User: How can a nanobody grip a site where a helix and nearby strands mix greasy side chains, charges and exposed backbone? My target is the growth inhibitor PemK from Sphingomonadaceae.

Target sequence: MPPPEPGDVINYIYLFAHEAAAGRDEGVKERPVLVIASDAMGVAVVPITTKGEARSSRSDRIPDPVARAMGLPRAGESHVVVNDVNDFDWRGHDVIDLKTGSFLYGRCPPTYFQKIVRAVQASAALITDRR

Starting nanobody: QVQLQESGGGLEQPGGSLRLSCATSGVDFRILTMGWYRQAPGKQRELVATFSNAGVINYADFVEGRFTISRDNAKNTVYLQMNGLRPEDTAVYYCHALDLDLETYRLYRYWGQGTQVTVSS

The two are predicted to dock like this:
Amino acid sequence: MPPPEPGDVINYIYLFAHEAAAGRDEGVKERPVLVIASDAMGVAVVPITTKGEARSSRSDRIPDPVARAMGLPRAGESHVVVNDVNDFDWRGHDVIDLKTGSFLYGRCPPTYFQKIVRAVQASAALITDRR
Amino acid sequence: QVQLQESGGGLEQPGGSLRLSCATSGVDFRILTMGWYRQAPGKQRELVATFSNAGVINYADFVEGRFTISRDNAKNTVYLQMNGLRPEDTAVYYCHALDLDLETYRLYRYWGQGTQVTVSS
């Protein structure tokens, strides 16, 4: 199975940097994540959260049309966290299939994607190595 | 080829100071997130500090205000000023750079070879 492309939104058991710092080595639950980089050296993702989960993190609220294009369920306000990254080798155990049988939610529109990748670059993002 | 070269390590007394430097070449320094990590014998490598291209700075909790990261874009150099040194700060200190390429969407990770800091007990 080929790795995802930058801009893909996939289902992944994400481990936040503060959870790793507290001694956890596994994520709490699967969630949508945005692929910001993908090559032979690995896949880098940022998490998508609801408003209550974006406390001390730097995040961007996803406009509703963008969230629909990304395939996100509209259960609440969605945010991309730009200063927290998981880095892993494809495929790994944390990529989880949805009920559709695919791990793919959808794709981020290019203009919004460019905004997010720029924000990640500027953020001094904490990288958690999930290898 | 991208190179990170650390200098400034050495032997100090508790309470002393050292200034680490990391010179970069082969990449546009201005777009990098620079950082310092350390690894003590028998321990895993741990973050000390990061400094993004946009001026965002993070420190590990154990730093407790004793260390200051800075960068000089004209010299392509990142620094770690280490004050109030303790024996537990004894480690190899590694310079680290992240380059998130906005044209290709690739994340490049670079490491220096490390510089030894030893704080006598």

Model: It has to cover the greasy patches while satisfying the polar groups it buries. Every structure and outcome here is computed, with no experimental check. Numbering runs sequentially along each chain, not by an antibody scheme. Changes are always in the binder, and the starting design is the current lead until a mutant beats it.

User: In CDR1, I31 grazes target Q121. What would you expect from I31→T?

Model: Stronger predicted binding, so this becomes the current lead. T31 still only grazes Q121, while binder R109 now rests on target I127. These contacts don't clearly explain the gain.

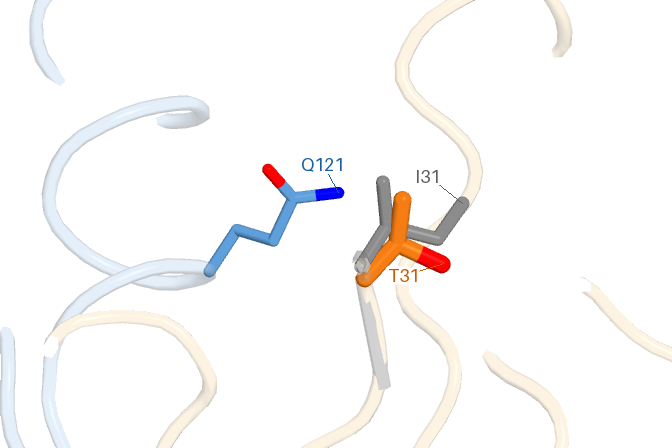
I31→T beside target Q121, with the old side chain gray, the new one orange and target residues blue. Only one of the repeated predictions is pictured each time, with dashes for its possible hydrogen bonds; some don't hold up in repeat predictions, and the text doesn't count them.

User: In CDR3, L102 lies on target V117, R118 and Q121, L107 brushes A37, A44 and D87, and R109 meets I127. Does binding rise with L102→W, L107→R and R109→I?

Model: No, it is predicted to fall sharply. The mutant finds no reliable docking position, and no single change can be blamed.

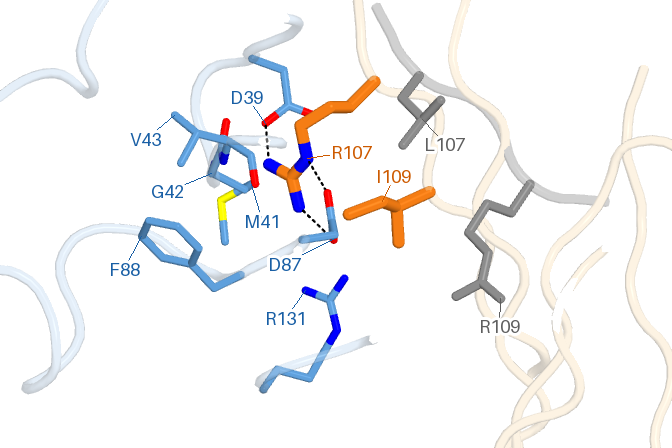
L107→R and R109→I with target D39, M41, D87 and R131.

User: CDR3's L100 covers target V117, V120 and Q121, and its backbone hydrogen-bonds to Q121. Does L100→Y favour binding?

Model: The prediction disfavours it. Tyrosine keeps V117 and Q121 but loses V120 and the hydrogen bond, and binder Y105 loses its backbone bond to target S38. The ring probably fits less snugly than leucine.

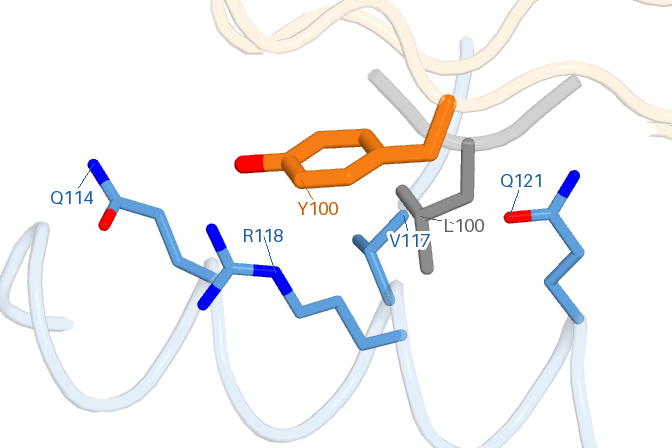
L100→Y with target V117 and Q121, the old binder overlaid on the new pose.

User: R106, in CDR3, leans on target D39. Would I regret ordering R106→Y?

Model: Probably; predicted binding gets worse. Tyrosine meets target P6 instead, and the binder shifts, pulling L100 off target V120. A positive side chain may suit the acidic D39 better.

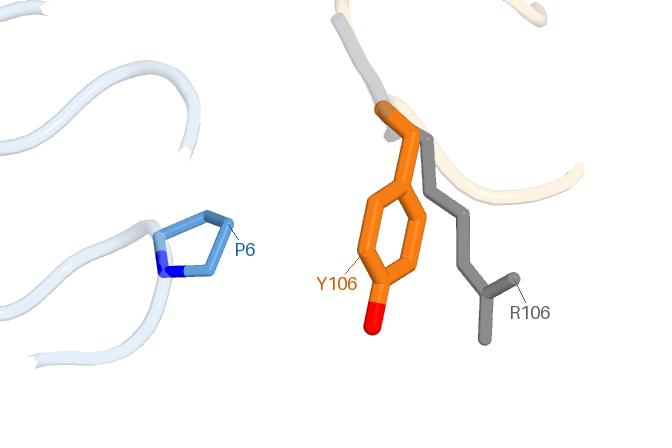
R106→Y with target P6, the old binder overlaid on the new pose.

User: CDR2's T50 hardly reaches target A124. Does T50→A bind more tightly or more loosely than the current lead?

Model: Neither; it is predicted to bind about as well and is not kept. Alanine settles against A124 and the pose shifts. Binder Y37 gains target I127 as L98 loses it, so such trades may cancel.

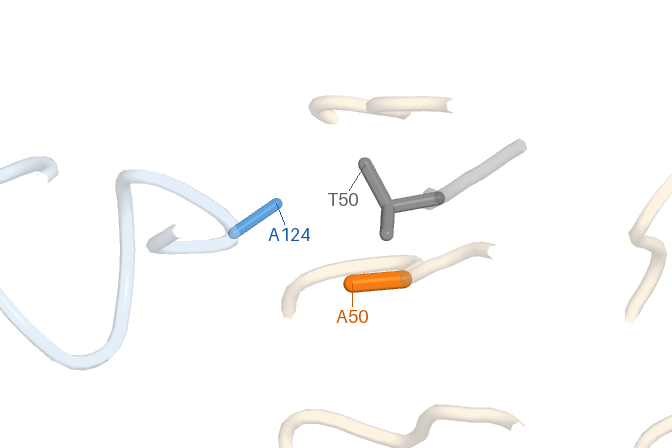
T50→A beside target A124.

User: CDR2's A54 sits on target A122, L102 on the helix at V117, R118 and Q121, and R109 on I127. Do A54→F, L102→Y and R109→V improve binding?

Model: No, predicted binding is far worse, with no dependable pose. The added rings might crowd the helix, but their effects can't be separated from the valine's.

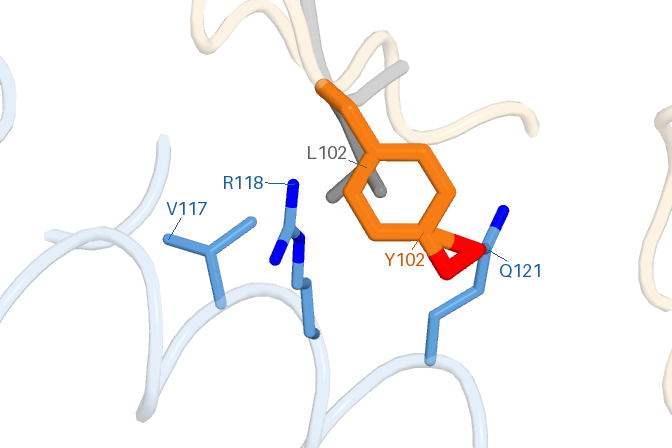
L102→Y with target V117, R118 and Q121.

User: With L102 on that helix, R106 on target D39 and L107 skimming A37, A44 and D87, what would you expect from L102→I, R106→P and L107→R?

Model: Much weaker predicted binding. R107 forms a salt bridge with D39, but I102 leaves the helix, P106 scarcely meets D39, and binder Y105 loses target P6 and S38. The new charge pair apparently can't pay for a displaced loop.

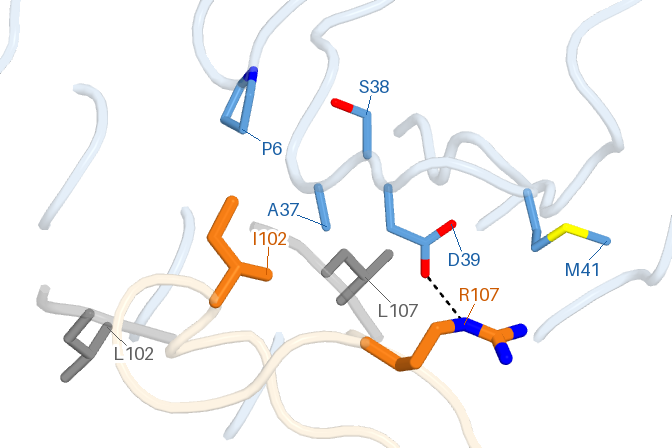
L102→I and L107→R with target P6 and D39, the old binder overlaid on the new pose.

User: Again L102 holds the target helix, R106 touches D39 and R109 touches I127. Does binding rise with L102→Q, R106→H and R109→M?

Model: No, it drops steeply in the prediction. M109 lies against target A44 and I127, but Q102 only brushes Q121 and H106 has no lasting partner. Binder L98 and L100 also lose contacts, suggesting a loosened CDR3.

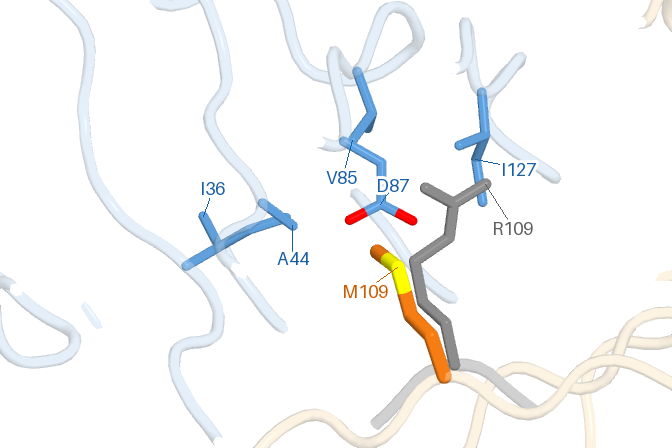
R109→M with target A44 and I127, the old binder overlaid on the new pose.

User: CDR3's L98 rests on target I127, L100 on V117, V120 and Q121, and R106 on D39. Do L98→E, L100→V and R106→K favour binding?

Model: They are predicted to disfavour it strongly, and no convincing complex forms. A carboxylate against isoleucine could be costly, though that change isn't isolated.

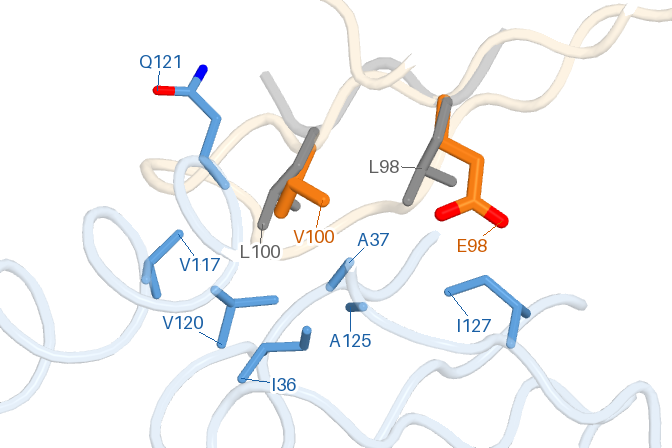
L100→V and L98→E with target V117, V120 and I127, laid onto the earlier design's pose.

User: CDR2's N58 hydrogen-bonds to the backbone of target A124, while L98 covers I127 and L100 the helix. Would I regret N58→S, L98→Y and L100→G?

Model: Probably; predicted binding is far poorer and the pose uncertain. Glycine removes a greasy side chain from the interface, one plausible cause among these changes.

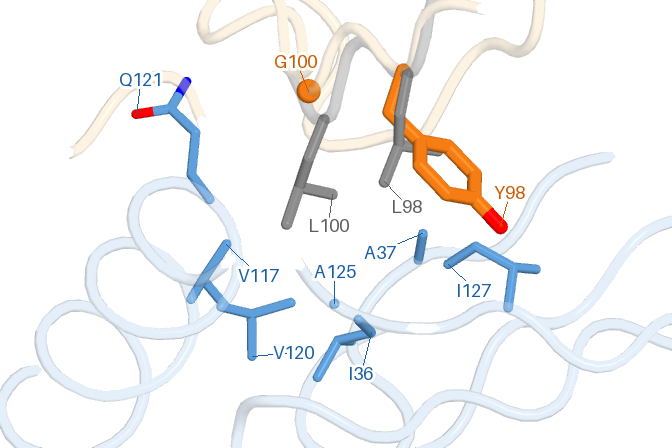
L100→G and L98→Y with target V120, Q121 and I127, laid onto the earlier design's pose.

User: Back to T50, just touching target A124. Is T50→R tighter or looser?

Model: Much looser, by prediction, with no settled pose. Since alanine is tolerated, the likely trouble is arginine's length or charge in a confined spot.

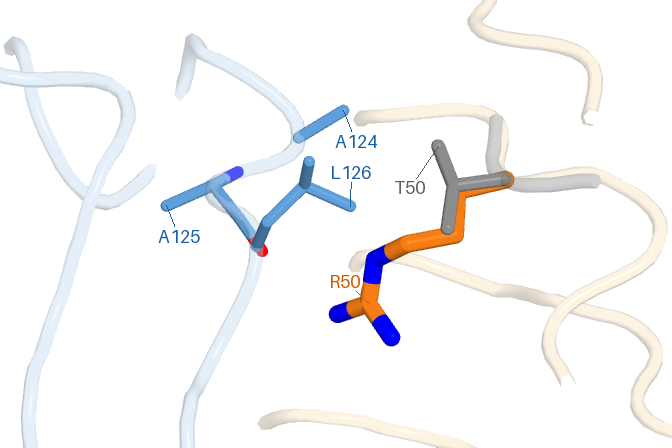
T50→R with target A124, A125 and L126.

User: L100 covers target V117, V120 and Q121. Does L100→E improve binding?

Model: No, it makes predicted binding far worse. Glutamate keeps V117 and forms a salt bridge with target R118, but the pose shifts and binder L102 loses V117 and R118. Taken with tyrosine, this suggests a need for leucine's shape and greasiness.

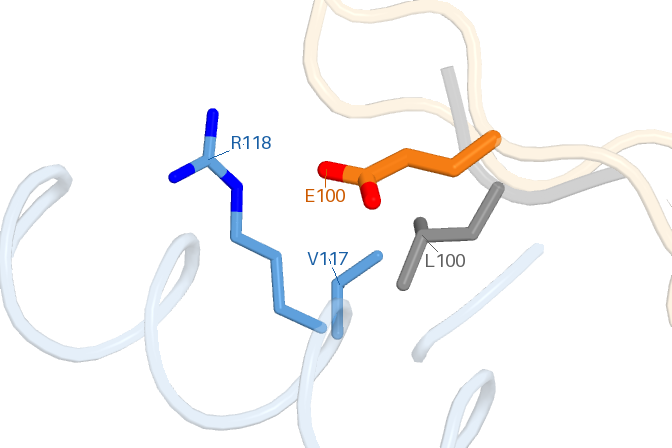
L100→E with target V117 and R118, the old binder overlaid on the new pose.

User: CDR3's Y105 nestles against target P6, F113 and V117 and pairs its backbone with S38. N58 bonds to A124, and R109 meets I127. What would you expect from N58→E, Y105→I and R109→H?

Model: Far weaker predicted binding, without a trustworthy pose. Losing the ring from that nonpolar patch may matter, but the other changes could too.

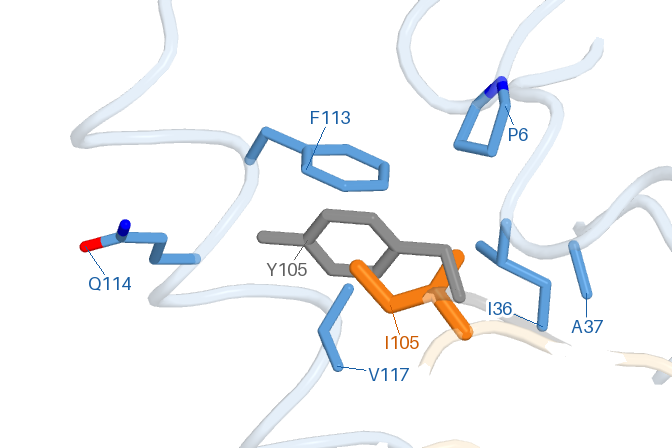
Y105→I with target P6, F113 and V117.

User: CDR2's N53 grazes target Q121 and A122, N58 bonds to A124, and R109 lies on I127. Does binding rise with N53→S, N58→Y and R109→H?

Model: Yes, predicted binding rises, and this becomes the current lead. S53 hydrogen-bonds to the backbone of Q121 and A122, Y58 lies on target L126, and H109 hydrogen-bonds to target D87. Binder T33 and T50 gain bonds to the backbone of target A124 and A125, although L100 leaves V117. Better-satisfied backbone may be the reason, but no change earns the credit alone. H109 also appears in the previous mutant, so its company evidently matters.

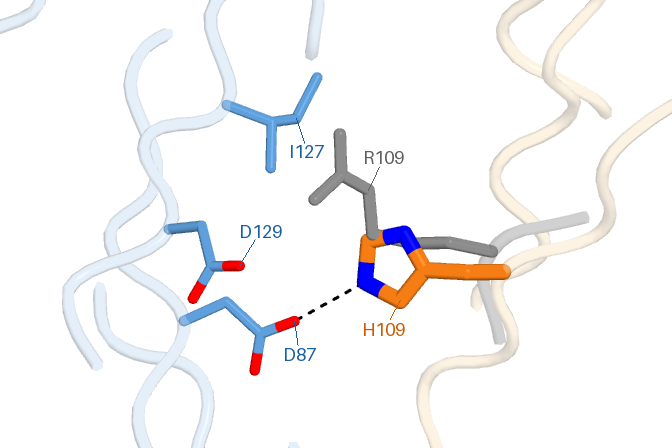
R109→H with target D87, I127 and D129.

User: CDR2's V56 now touches target R58, S123 and A125. Y105 holds P6, F113, V117 and S38, and H109 bonds to D87. Do V56→F, Y105→R and H109→Y favour binding?

Model: The prediction strongly disfavours them, and no clear pose emerges. Charge on Y105's nonpolar patch is one suspect, and added bulk elsewhere is another.

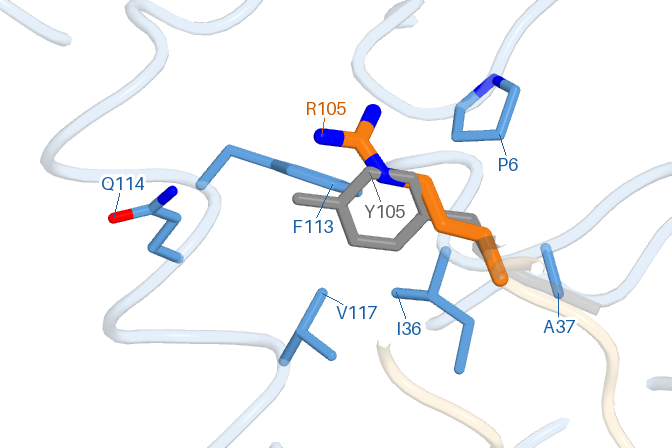
Y105→R with target P6, F113 and V117.

User: A54 rests on target A122, and their backbones share a hydrogen bond. Would I regret A54→G?

Model: No, it improves predicted binding and joins the current lead. Glycine gives up the packing but keeps the bond. The contacts alone don't explain this; perhaps glycine lets the loop turn with less strain.

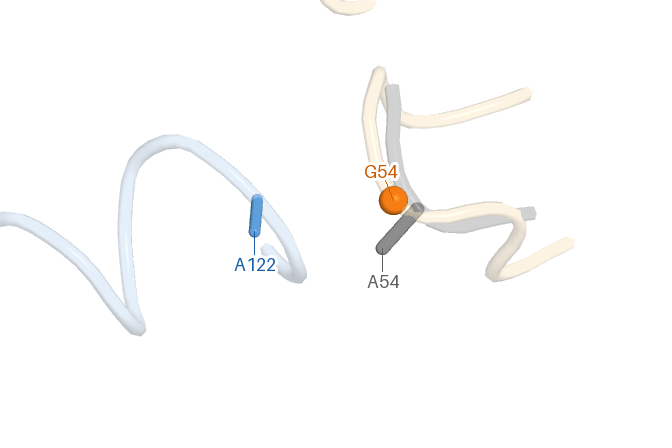
A54→G beside target A122.

User: V56 meets target R58, S123 and A125, L98 meets I127, and L102 meets V117, R118 and Q121. Is the mutant with V56→H, L98→G and L102→F tighter or looser?

Model: Far looser in the prediction, with no reliable pose, so the current lead stays. Several aliphatic contacts are disturbed at once, and their shares can't be told apart.

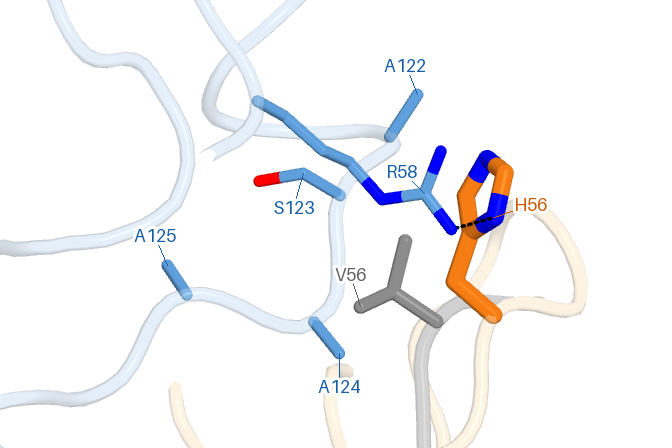
V56→H with target R58, S123 and A125.

User: Which design is best overall, and what does this target want?

Model: The best carries I31→T, N53→S, A54→G, N58→Y and R109→H. It is predicted to bind far better than the start, with a confidently modelled interface.

Final sequence: QVQLQESGGGLEQPGGSLRLSCATSGVDFRTLTMGWYRQAPGKQRELVATFSSGGVIYYADFVEGRFTISRDNAKNTVYLQMNGLRPEDTAVYYCHALDLDLETYRLYHYWGQGTQVTVSS

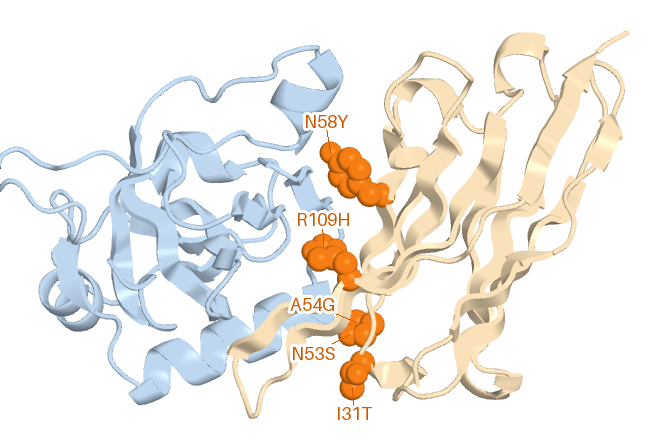
The final complex, with the target pale blue, the binder pale orange and side chains that differ from the start as orange spheres.

The predictions favour small binder residues along the target backbone from Q121 to A125, where T33, T50, S52, S53 and G54 make hydrogen bonds and T31 sits against Q121. Beside them, binder V56 covers target S123 and A125, and Y58 covers L126.

In CDR3 they favour leucines at 98, 100 and 102 against target I127 and the V117 to Q121 helix face, and tyrosine at 105 against P6, F113 and V117. Binder R106 and H109 meet the acidic target residues D39 and D87. Positions 98, 102 and 105 change only in combinations, so the evidence there is less direct than for L100.

They argue against arginine at binder position 50, tyrosine or glutamate at 100, tyrosine at 106, and salt bridges gained at the cost of nonpolar packing.